Q: A lysine on one of the target's loops sits among acidic and aromatic side chains of an antibody Fv. The target is a DUF4253 domain-containing protein from Cyanobacteriota.

Its sequence is: MVQRIEEILGNTITEYTPNAIKFQGLSLATLEEIVKDGHTTTSASFNAAPSVGLFIEFGQRCQEKGLIVNFDGVAFTKTDNPDLVVDAITVIGVEDLDFVGEFVKFVWGCDELEINSQKLYAWWD

The starting antibody is: VH: QVQLQQWGAGLLKPSETLSLTCAVYGGKFSGYYWSWIRQPPGKGLEWIGEIIDGVSTNYNPSLKSRVTMSVDTSKNQFSLKVSSVTAADTAVYFCAREHWKTDEIDVWGKGTTVTVSS VL: QSVLTQPPSASGTPGQRVSISCSGSSSNIGSNVVWWYQQLPGTAPKLLIFGDDQRPSGVPDRFSGSKSGTSASLAISGLRSEDEADYYCAAWDSSLSAAVFGTGTKVTVL

Here is the predicted structure of the unmutated complex.
Amino acid sequence: MVQRIEEILGNTITEYTPNAIKFQGLSLATLEEIVKDGHTTTSASFNAAPSVGLFIEFGQRCQEKGLIVNFDGVAFTKTDNPDLVVDAITVIGVEDLDFVGEFVKFVWGCDELEINSQKLYAWWD
Amino acid sequence: QVQLQQWGAGLLKPSETLSLTCAVYGGKFSGYYWSWIRQPPGKGLEWIGEIIDGVSTNYNPSLKSRVTMSVDTSKNQFSLKVSSVTAADTAVYFCAREHWKTDEIDVWGKGTTVTVSS
Amino acid sequence: QSVLTQPPSASGTPGQRVSISCSGSSSNIGSNVVWWYQQLPGTAPKLLIFGDDQRPSGVPDRFSGSKSGTSASLAISGLRSEDEADYYCAAWDSSLSAAVFGTGTKVTVL
Repeated sequence: MVQRIEEILGNTITEYTPNAIKFQGLSLATLEEIVKDGHTTTSASFNAAPSVGLFIEFGQRCQEKGLIVNFDGVAFTKTDNPDLVVDAITVIGVEDLDFVGEFVKFVWGCDELEINSQKLYAWWD
Repeated sequence: QVQLQQWGAGLLKPSETLSLTCAVYGGKFSGYYWSWIRQPPGKGLEWIGEIIDGVSTNYNPSLKSRVTMSVDTSKNQFSLKVSSVTAADTAVYFCAREHWKTDEIDVWGKGTTVTVSS
Repeated sequence: QSVLTQPPSASGTPGQRVSISCSGSSSNIGSNVVWWYQQLPGTAPKLLIFGDDQRPSGVPDRFSGSKSGTSASLAISGLRSEDEADYYCAAWDSSLSAAVFGTGTKVTVL
């Protein structure tokens, strides 16, 4: 099971720890695959971040608008079935200030927020 | 400094359910494993299980069928239930904090003595 | 049968070095880091060594840990009367999906 999640995460893996795998830049399609394969649930969450399901819903909205979205997070590996969570989101290509407002509402309460011409980014500690 | 404060019923009859609660003060609740460990009189330490809120719960296989752990994030508390107790469950029960990246337990509660009568 | 085995006791006089062994298997010590805990009489355990050989802040450098293969060792140099306690090793066991503690060693200062 840990080997399977490593294959799915691939080059997004940034760190191995004894109890977890950290990743950055995970696509929406891969996150949806991870849920479908049973490596996490839509209710899974870490720290004060939204659940995996809420990140997927927002990511689908980003794709409907032609935006690029990716996710950072952690796969906990103490058991044969890793539990994966999302702790950051990046959105690229936003030109619409109304969408910036939607993003800020979605990520309300995050620990780091970055809004500039290149990206929207939020992270929960 | 992070401190753990624990409480619960100390005297039980066989077949009852043990219920303990641990409150977390002076530190972040999210992003840690919260653990229970017990120590029978004159014996060593036995890990019961751990919970990380929103993620997963792991139980000692020897106890798994009788153990339930839960979290109340609004109160920064976590709880242990052990069903169908016997005299073998007589022990001091400790709550503890475990770092999520490593398996180290770095903060312990003071312990709660639980006695199951014969 | 305990998963991690320690000698039941060890002793020394003040100033001596005492070593405590912890014998495990490939599914625990062989694959995962080792911790050591000190339990003074009537108290909760206290973290003494983590990550095989690292000391938390406030733990004297006369405590040291090491690991080789499926065995680990805690050494106490310059033994002092306040070191009289029970000592436990611990590790995650990947086959059990559980943390396991050693059988415990009572250190006596003569």

How do the two meet?

A: That lysine is target Lys78, numbering sequentially along each chain rather than by an antibody scheme. It forms salt bridges with heavy Glu50, Glu98 and Asp103, and lies against heavy Tyr33 and light Trp92. Heavy Trp100 and CDR-H2 cover a largely nonpolar patch around target Phe76, while CDR-H1 reaches target Asn47 and Asp125. All the structures and binding outcomes here are computed, not measured.

Q: What happens on changing heavy serine 30 to threonine and heavy aspartate 53 to proline?

A: This variant is predicted to bind more weakly, so the starting design remains the parent sequence. Heavy Thr30 rests against target Asn47 and hydrogen-bonds to it, as serine does. Heavy Pro53, like the aspartate, only grazes target Ser45, and heavy Ser56 gains a hydrogen bond to target Asp83. These contacts do not explain the decline, and neither mutation can be blamed alone.

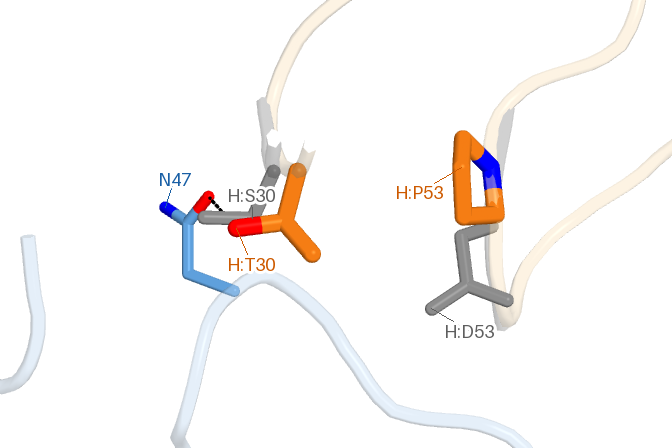
Heavy serine 30 to threonine and aspartate 53 to proline near target Asn47, with old side chains gray, new ones orange and target residues blue. These views use one predicted model apiece and draw its polar contacts as dashes; the discussion ignores those that don't recur across predictions.

Q: What about heavy threonine 102 to glutamine?

A: The mutation is predicted to be harmless but no real improvement, and it is not kept. In CDR-H3, heavy Thr102 has only glancing contact with target Asn19, whereas Gln102 hydrogen-bonds to it through the backbone. An added hydrogen bond need not bring a net gain.

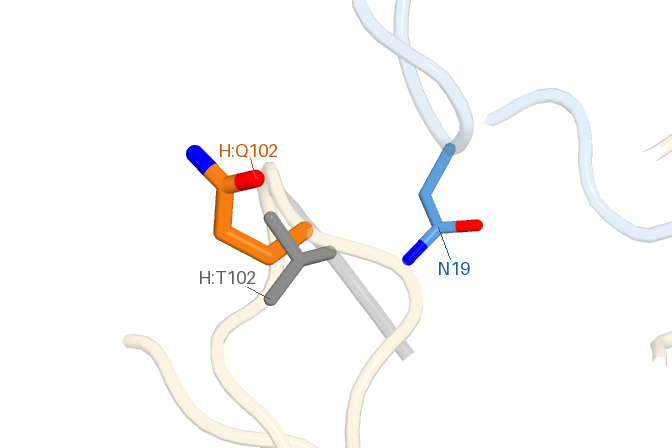
Heavy threonine 102 to glutamine, beside target Asn19.

Q: And heavy glutamate 98 to arginine?

A: The calculation strongly disfavors it, so glutamate stays. Heavy Glu98 in CDR-H3 forms a salt bridge with target Lys78, but the arginine variant cannot be placed reliably on the target. Reversing the charge probably turns attraction into repulsion, and it adds bulk as well.

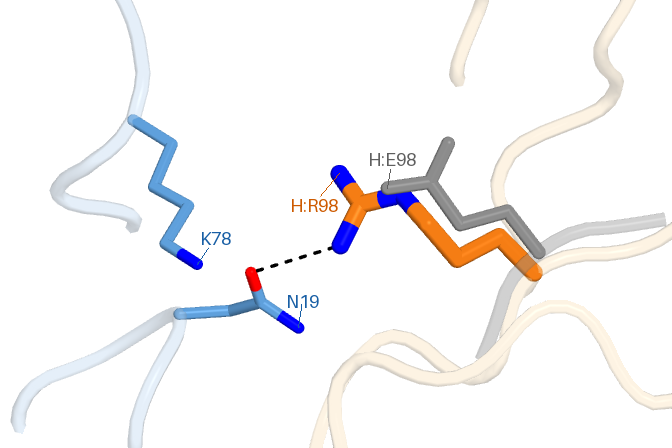
Heavy glutamate 98 to arginine, with target Asn19 and Lys78.

Q: How does heavy valine 55 to glutamate fare?

A: This variant is expected to be a much weaker binder and is dropped. Heavy Val55 in CDR-H2 leans on target Phe76 and Asp83, and with glutamate no dependable complex emerges. A carboxylate would plausibly be costly to bury against the phenyl ring and would be repelled by the aspartate.

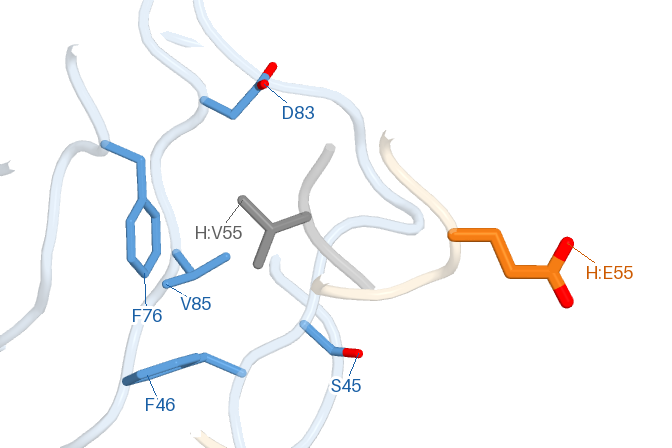
Heavy valine 55 to glutamate, overlaid on the parent's pose, with target Ser45, Phe46, Phe76, Asp83 and Val85.

Q: What comes of pairing heavy isoleucine 52 to tyrosine with heavy threonine 102 to serine?

A: Together they are predicted to diminish binding greatly, and neither is kept. In the parent sequence, heavy Ile52 in CDR-H2 sits against target Phe76, and heavy Thr102 skims target Asn19. The variant's binding arrangement is too uncertain to describe. Tyrosine may be too large for the space, but its effect cannot be separated from the serine's.

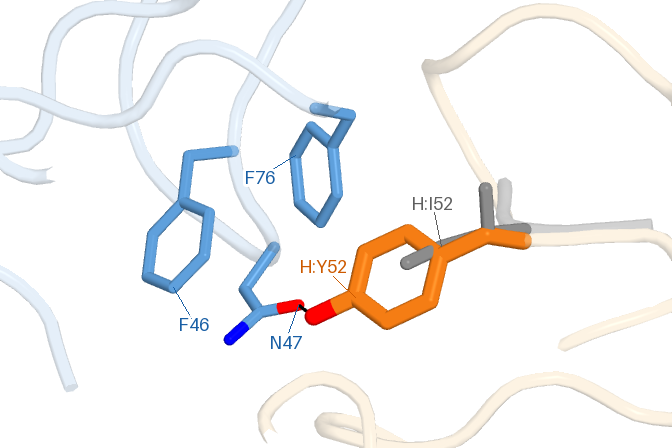
Heavy isoleucine 52 to tyrosine, with target Phe46, Asn47 and Phe76.

Q: What does heavy tryptophan 100 to arginine do?

A: It is predicted to be very harmful, so the parent sequence stands. The broad ring of heavy Trp100 in CDR-H3 spans target Ala20, Lys22, Phe46, Val74 and Phe76. Arginine yields no trustworthy placement, presumably because a flexible, charged side chain suits neither the nonpolar surface nor the neighboring lysine.

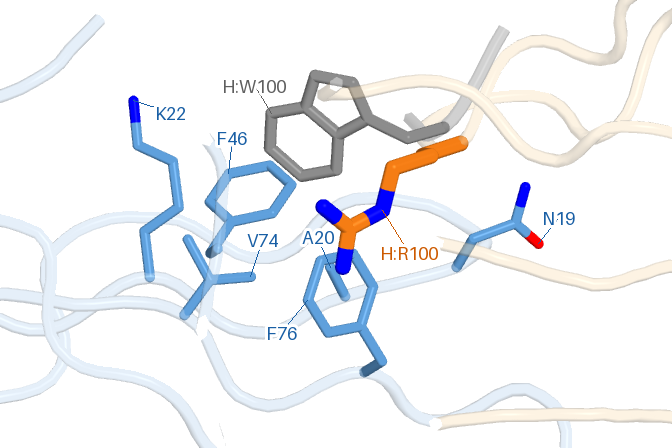
Heavy tryptophan 100 to arginine, overlaid on the parent's pose, with target Asn19, Ala20, Lys22, Phe46, Val74 and Phe76.

Q: And heavy glycine 54 to phenylalanine?

A: Predicted binding is about unchanged, and glycine is retained. Either residue at this CDR-H2 position makes a backbone-to-backbone hydrogen bond with target Ser45, which may be why the side chain matters little. Heavy Asp53 and Val55 also come against target Phe46, and heavy Asp53 hydrogen-bonds to the backbone of target Asn47, without evident benefit.

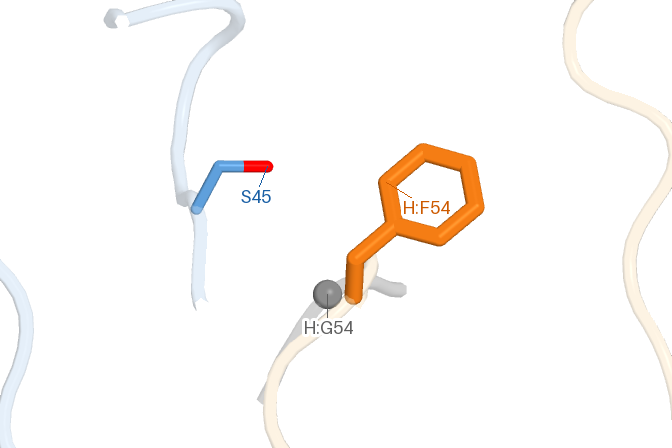
Heavy glycine 54 to phenylalanine, beside target Ser45.

Q: How about heavy tryptophan 100 to phenylalanine?

A: The variant is predicted to bind far more weakly and is set aside. No reliable complex shows how phenylalanine would meet the patch that tryptophan covers, from target Ala20 across to Phe76. Taken with the arginine result, this suggests that the position needs tryptophan's size and shape, and that being aromatic is not enough.

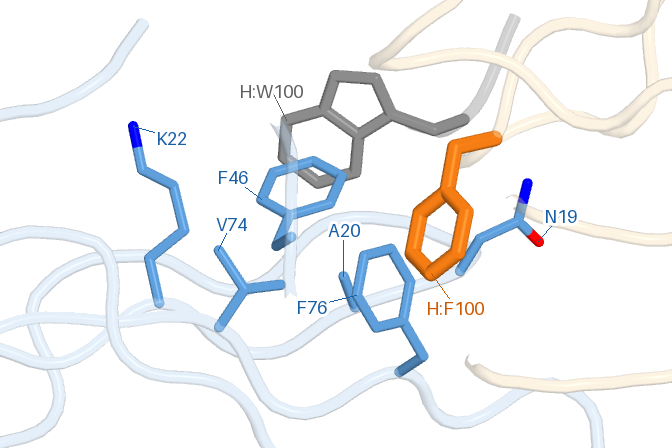
Heavy tryptophan 100 to phenylalanine, overlaid on the parent's pose, with target Asn19, Ala20, Lys22, Phe46, Val74 and Phe76.

Q: What follows from heavy glycine 31 to valine together with light tryptophan 92 to aspartate?

A: The pair is heavily disfavored by the calculation and goes no further. Heavy Gly31 in CDR-H1 hydrogen-bonds through its backbone to target Asn47, and light Trp92 in CDR-L3 flanks target Lys78. The variant has no well-defined docking. Valine might crowd the target loop, or aspartate might leave the lysine's hydrocarbon stem uncovered, but neither cause is isolated.

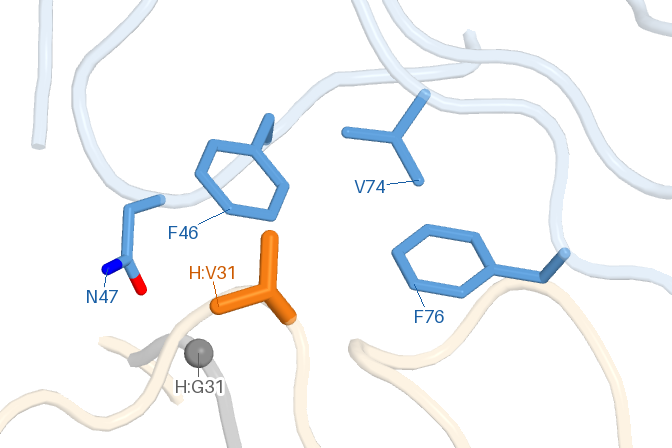
Heavy glycine 31 to valine, with target Phe46, Asn47, Val74 and Phe76.

Q: What about heavy isoleucine 52 to leucine?

A: This variant is predicted to bind more tightly and becomes the parent sequence. Heavy Leu52 keeps the contact with target Phe76 and also reaches target Phe46. Leucine has the same volume as isoleucine but branches farther from the backbone, so the gain likely comes from a better fit against the two rings.

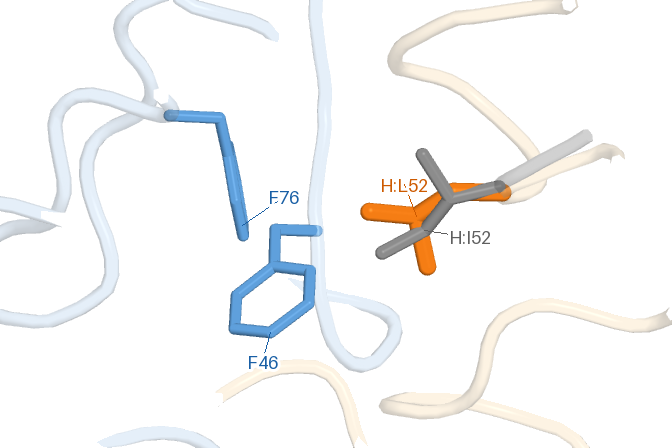
Heavy isoleucine 52 to leucine, with target Phe46 and Phe76.

Q: And light glycine 51 to leucine with light serine 97 to isoleucine?

A: The combination is predicted to boost binding, and both mutations join the parent sequence. Light Gly51 in CDR-L2 has no consistent contact with the target, whereas leucine settles against the nonpolar ring of target Pro18. Light position 97 in CDR-L3 only brushes target Lys78 and Thr79, before and after.

Elsewhere, new hydrogen bonds link heavy Lys28 to target Asn47, and the backbones of heavy Trp100 and Lys101 to target Asn19. The leucine contact is a plausible contributor, though the credit belongs to the pair.

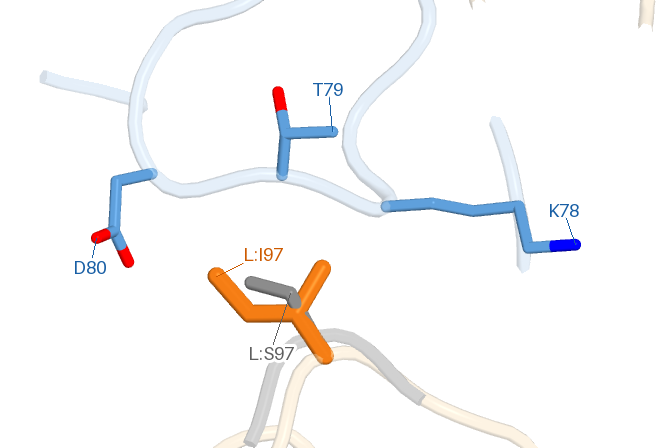
Light serine 97 to isoleucine, with target Lys78, Thr79 and Asp80.

Q: How do heavy glutamate 50 to glycine and heavy aspartate 103 to threonine fare together?

A: A much weaker binder is expected, so both acids stay. Each gives up its salt bridge with target Lys78. Heavy Gly50 in CDR-H2 makes no lasting contact, while heavy Thr103 in CDR-H3 still touches target Asn19 but lacks the aspartate's hydrogen bond to it.

Target Lys78 also loses its packing with heavy Tyr33 and its backbone hydrogen bond with light Trp92, and heavy Trp100 parts from target Lys22. New hydrogen bonds from heavy Ser30 to target Asn47 and heavy Tyr33 to target Asn19 do not compensate. Disruption of the pocket around target Lys78 is the likely cause.

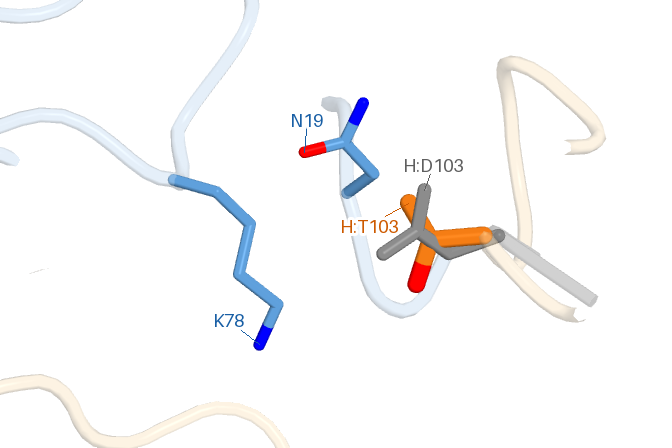
Heavy aspartate 103 to threonine, with target Asn19 and Lys78.

Q: What does light leucine 51 to glutamate do?

A: It is predicted to be harmful, and leucine is kept. Light Glu51 scarcely reaches target Pro18, which leucine covers. Heavy Thr102 also loses contact with that proline, and heavy Asp103 loses its packing against target Asn19 and its salt bridge with target Lys78. A nonpolar side chain seems to suit this spot and may help steady CDR-H3.

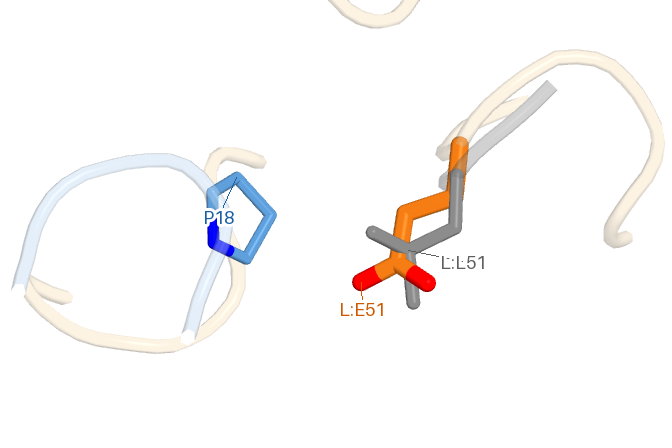
Light leucine 51 to glutamate, beside target Pro18.

Q: And heavy glycine 31 to glutamate?

A: This mutation is predicted to diminish binding sharply and is not adopted. Where glycine offers a backbone hydrogen bond to target Asn47, heavy Glu31 hydrogen-bonds to that residue and presses against both it and target Phe46. However, its charge lands near target Asp125, and heavy Lys28 loses its hydrogen bonds to target Asn47 and the Asp125 backbone. Repulsion and crowding probably outweigh the added contact, and crowding would also fit the earlier variant with valine here.

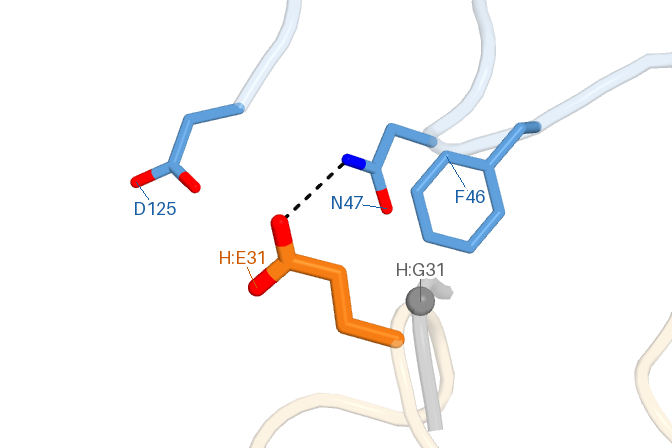
Heavy glycine 31 to glutamate, with target Phe46, Asn47 and Asp125.

Q: What about heavy lysine 101 to glutamate?

A: The calculation favors it, and it enters the parent sequence. Heavy Lys101 in CDR-H3 forms a salt bridge with target Glu15 but lies near the positive target Lys22. Glutamate reverses this, pairing with and resting against Lys22 while lying near Glu15. Contacts with target Thr17 and Asn19 persist. With opposite charges on offer, the relationship with target Lys22 appears to matter more.

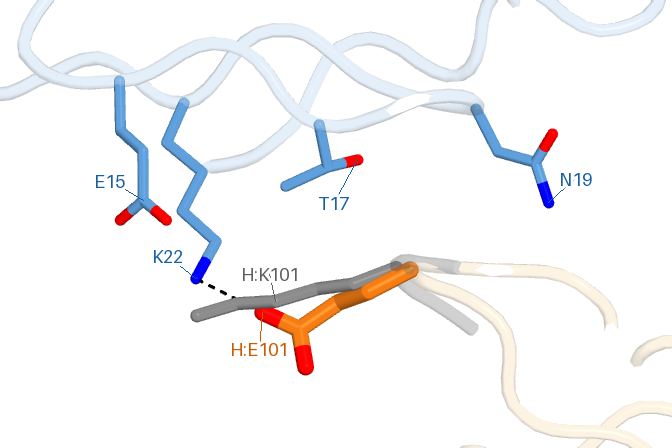
Heavy lysine 101 to glutamate, with target Glu15, Thr17, Asn19 and Lys22.

Q: And heavy glutamate 101 to aspartate?

A: The variant is expected to bind about as well, so glutamate remains. The shorter heavy Asp101 keeps the contacts with target Thr17 and Asn19. It gives up the salt bridge and packing with target Lys22 but also escapes target Glu15, while heavy Thr102 loses contact with target Pro18. These changes may cancel, or removing the positive charge here may matter more than making the bridge.

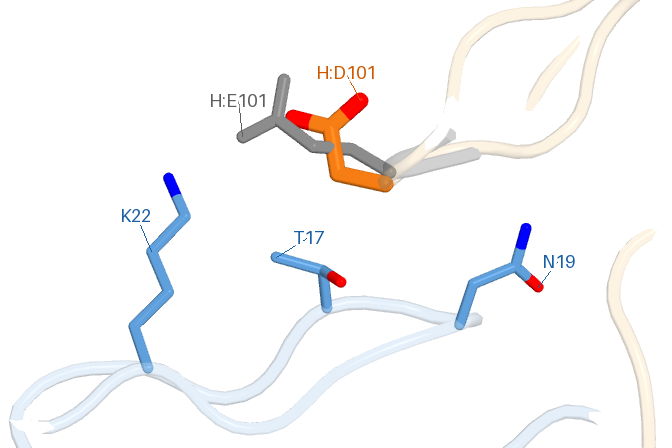
Heavy glutamate 101 to aspartate, with target Thr17, Asn19 and Lys22.

Q: Which design comes out best overall?

A: It combines heavy isoleucine 52 to leucine, heavy lysine 101 to glutamate, light glycine 51 to leucine and light serine 97 to isoleucine. It is expected to be a much stronger binder than the starting antibody, and its interface is modeled with confidence.

Its sequence is: VH: QVQLQQWGAGLLKPSETLSLTCAVYGGKFSGYYWSWIRQPPGKGLEWIGEILDGVSTNYNPSLKSRVTMSVDTSKNQFSLKVSSVTAADTAVYFCAREHWETDEIDVWGKGTTVTVSS VL: QSVLTQPPSASGTPGQRVSISCSGSSSNIGSNVVWWYQQLPGTAPKLLIFLDDQRPSGVPDRFSGSKSGTSASLAISGLRSEDEADYYCAAWDSSLIAAVFGTGTKVTVL

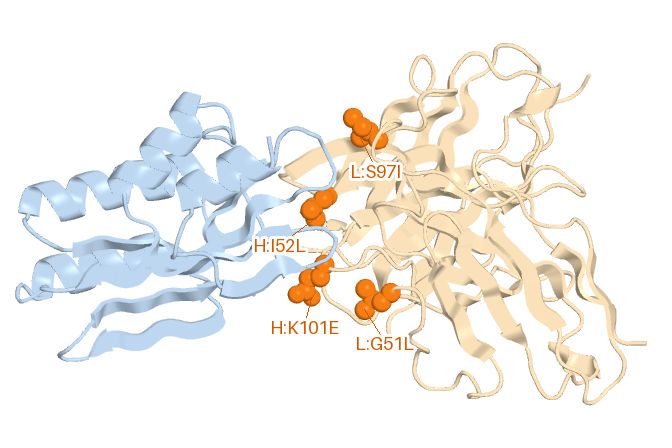
The whole final complex, with the target pale blue, the binder pale orange and side chains that differ from the start as orange spheres.

Q: What does this target want from a binder?

A: The predictions favor an acidic pocket for target Lys78, formed by heavy Glu50, Glu98 and Asp103 and lined by heavy Tyr33 and light Trp92. Over the patch around target Phe46 and Phe76, they favor well-fitted nonpolar side chains: heavy Trp100, Leu52 and Val55. They also prefer leucine at light 51 against target Pro18, an acid at heavy 101 near target Lys22, and glycine at heavy 31 beside target Asn47.

Glutamine at heavy 102 and phenylalanine at heavy 54 are tolerated without gain. The calculations argue against stripping or reversing the pocket's charges, putting charge on the nonpolar contacts, shrinking heavy Trp100, or bringing an acid close to target Asp125.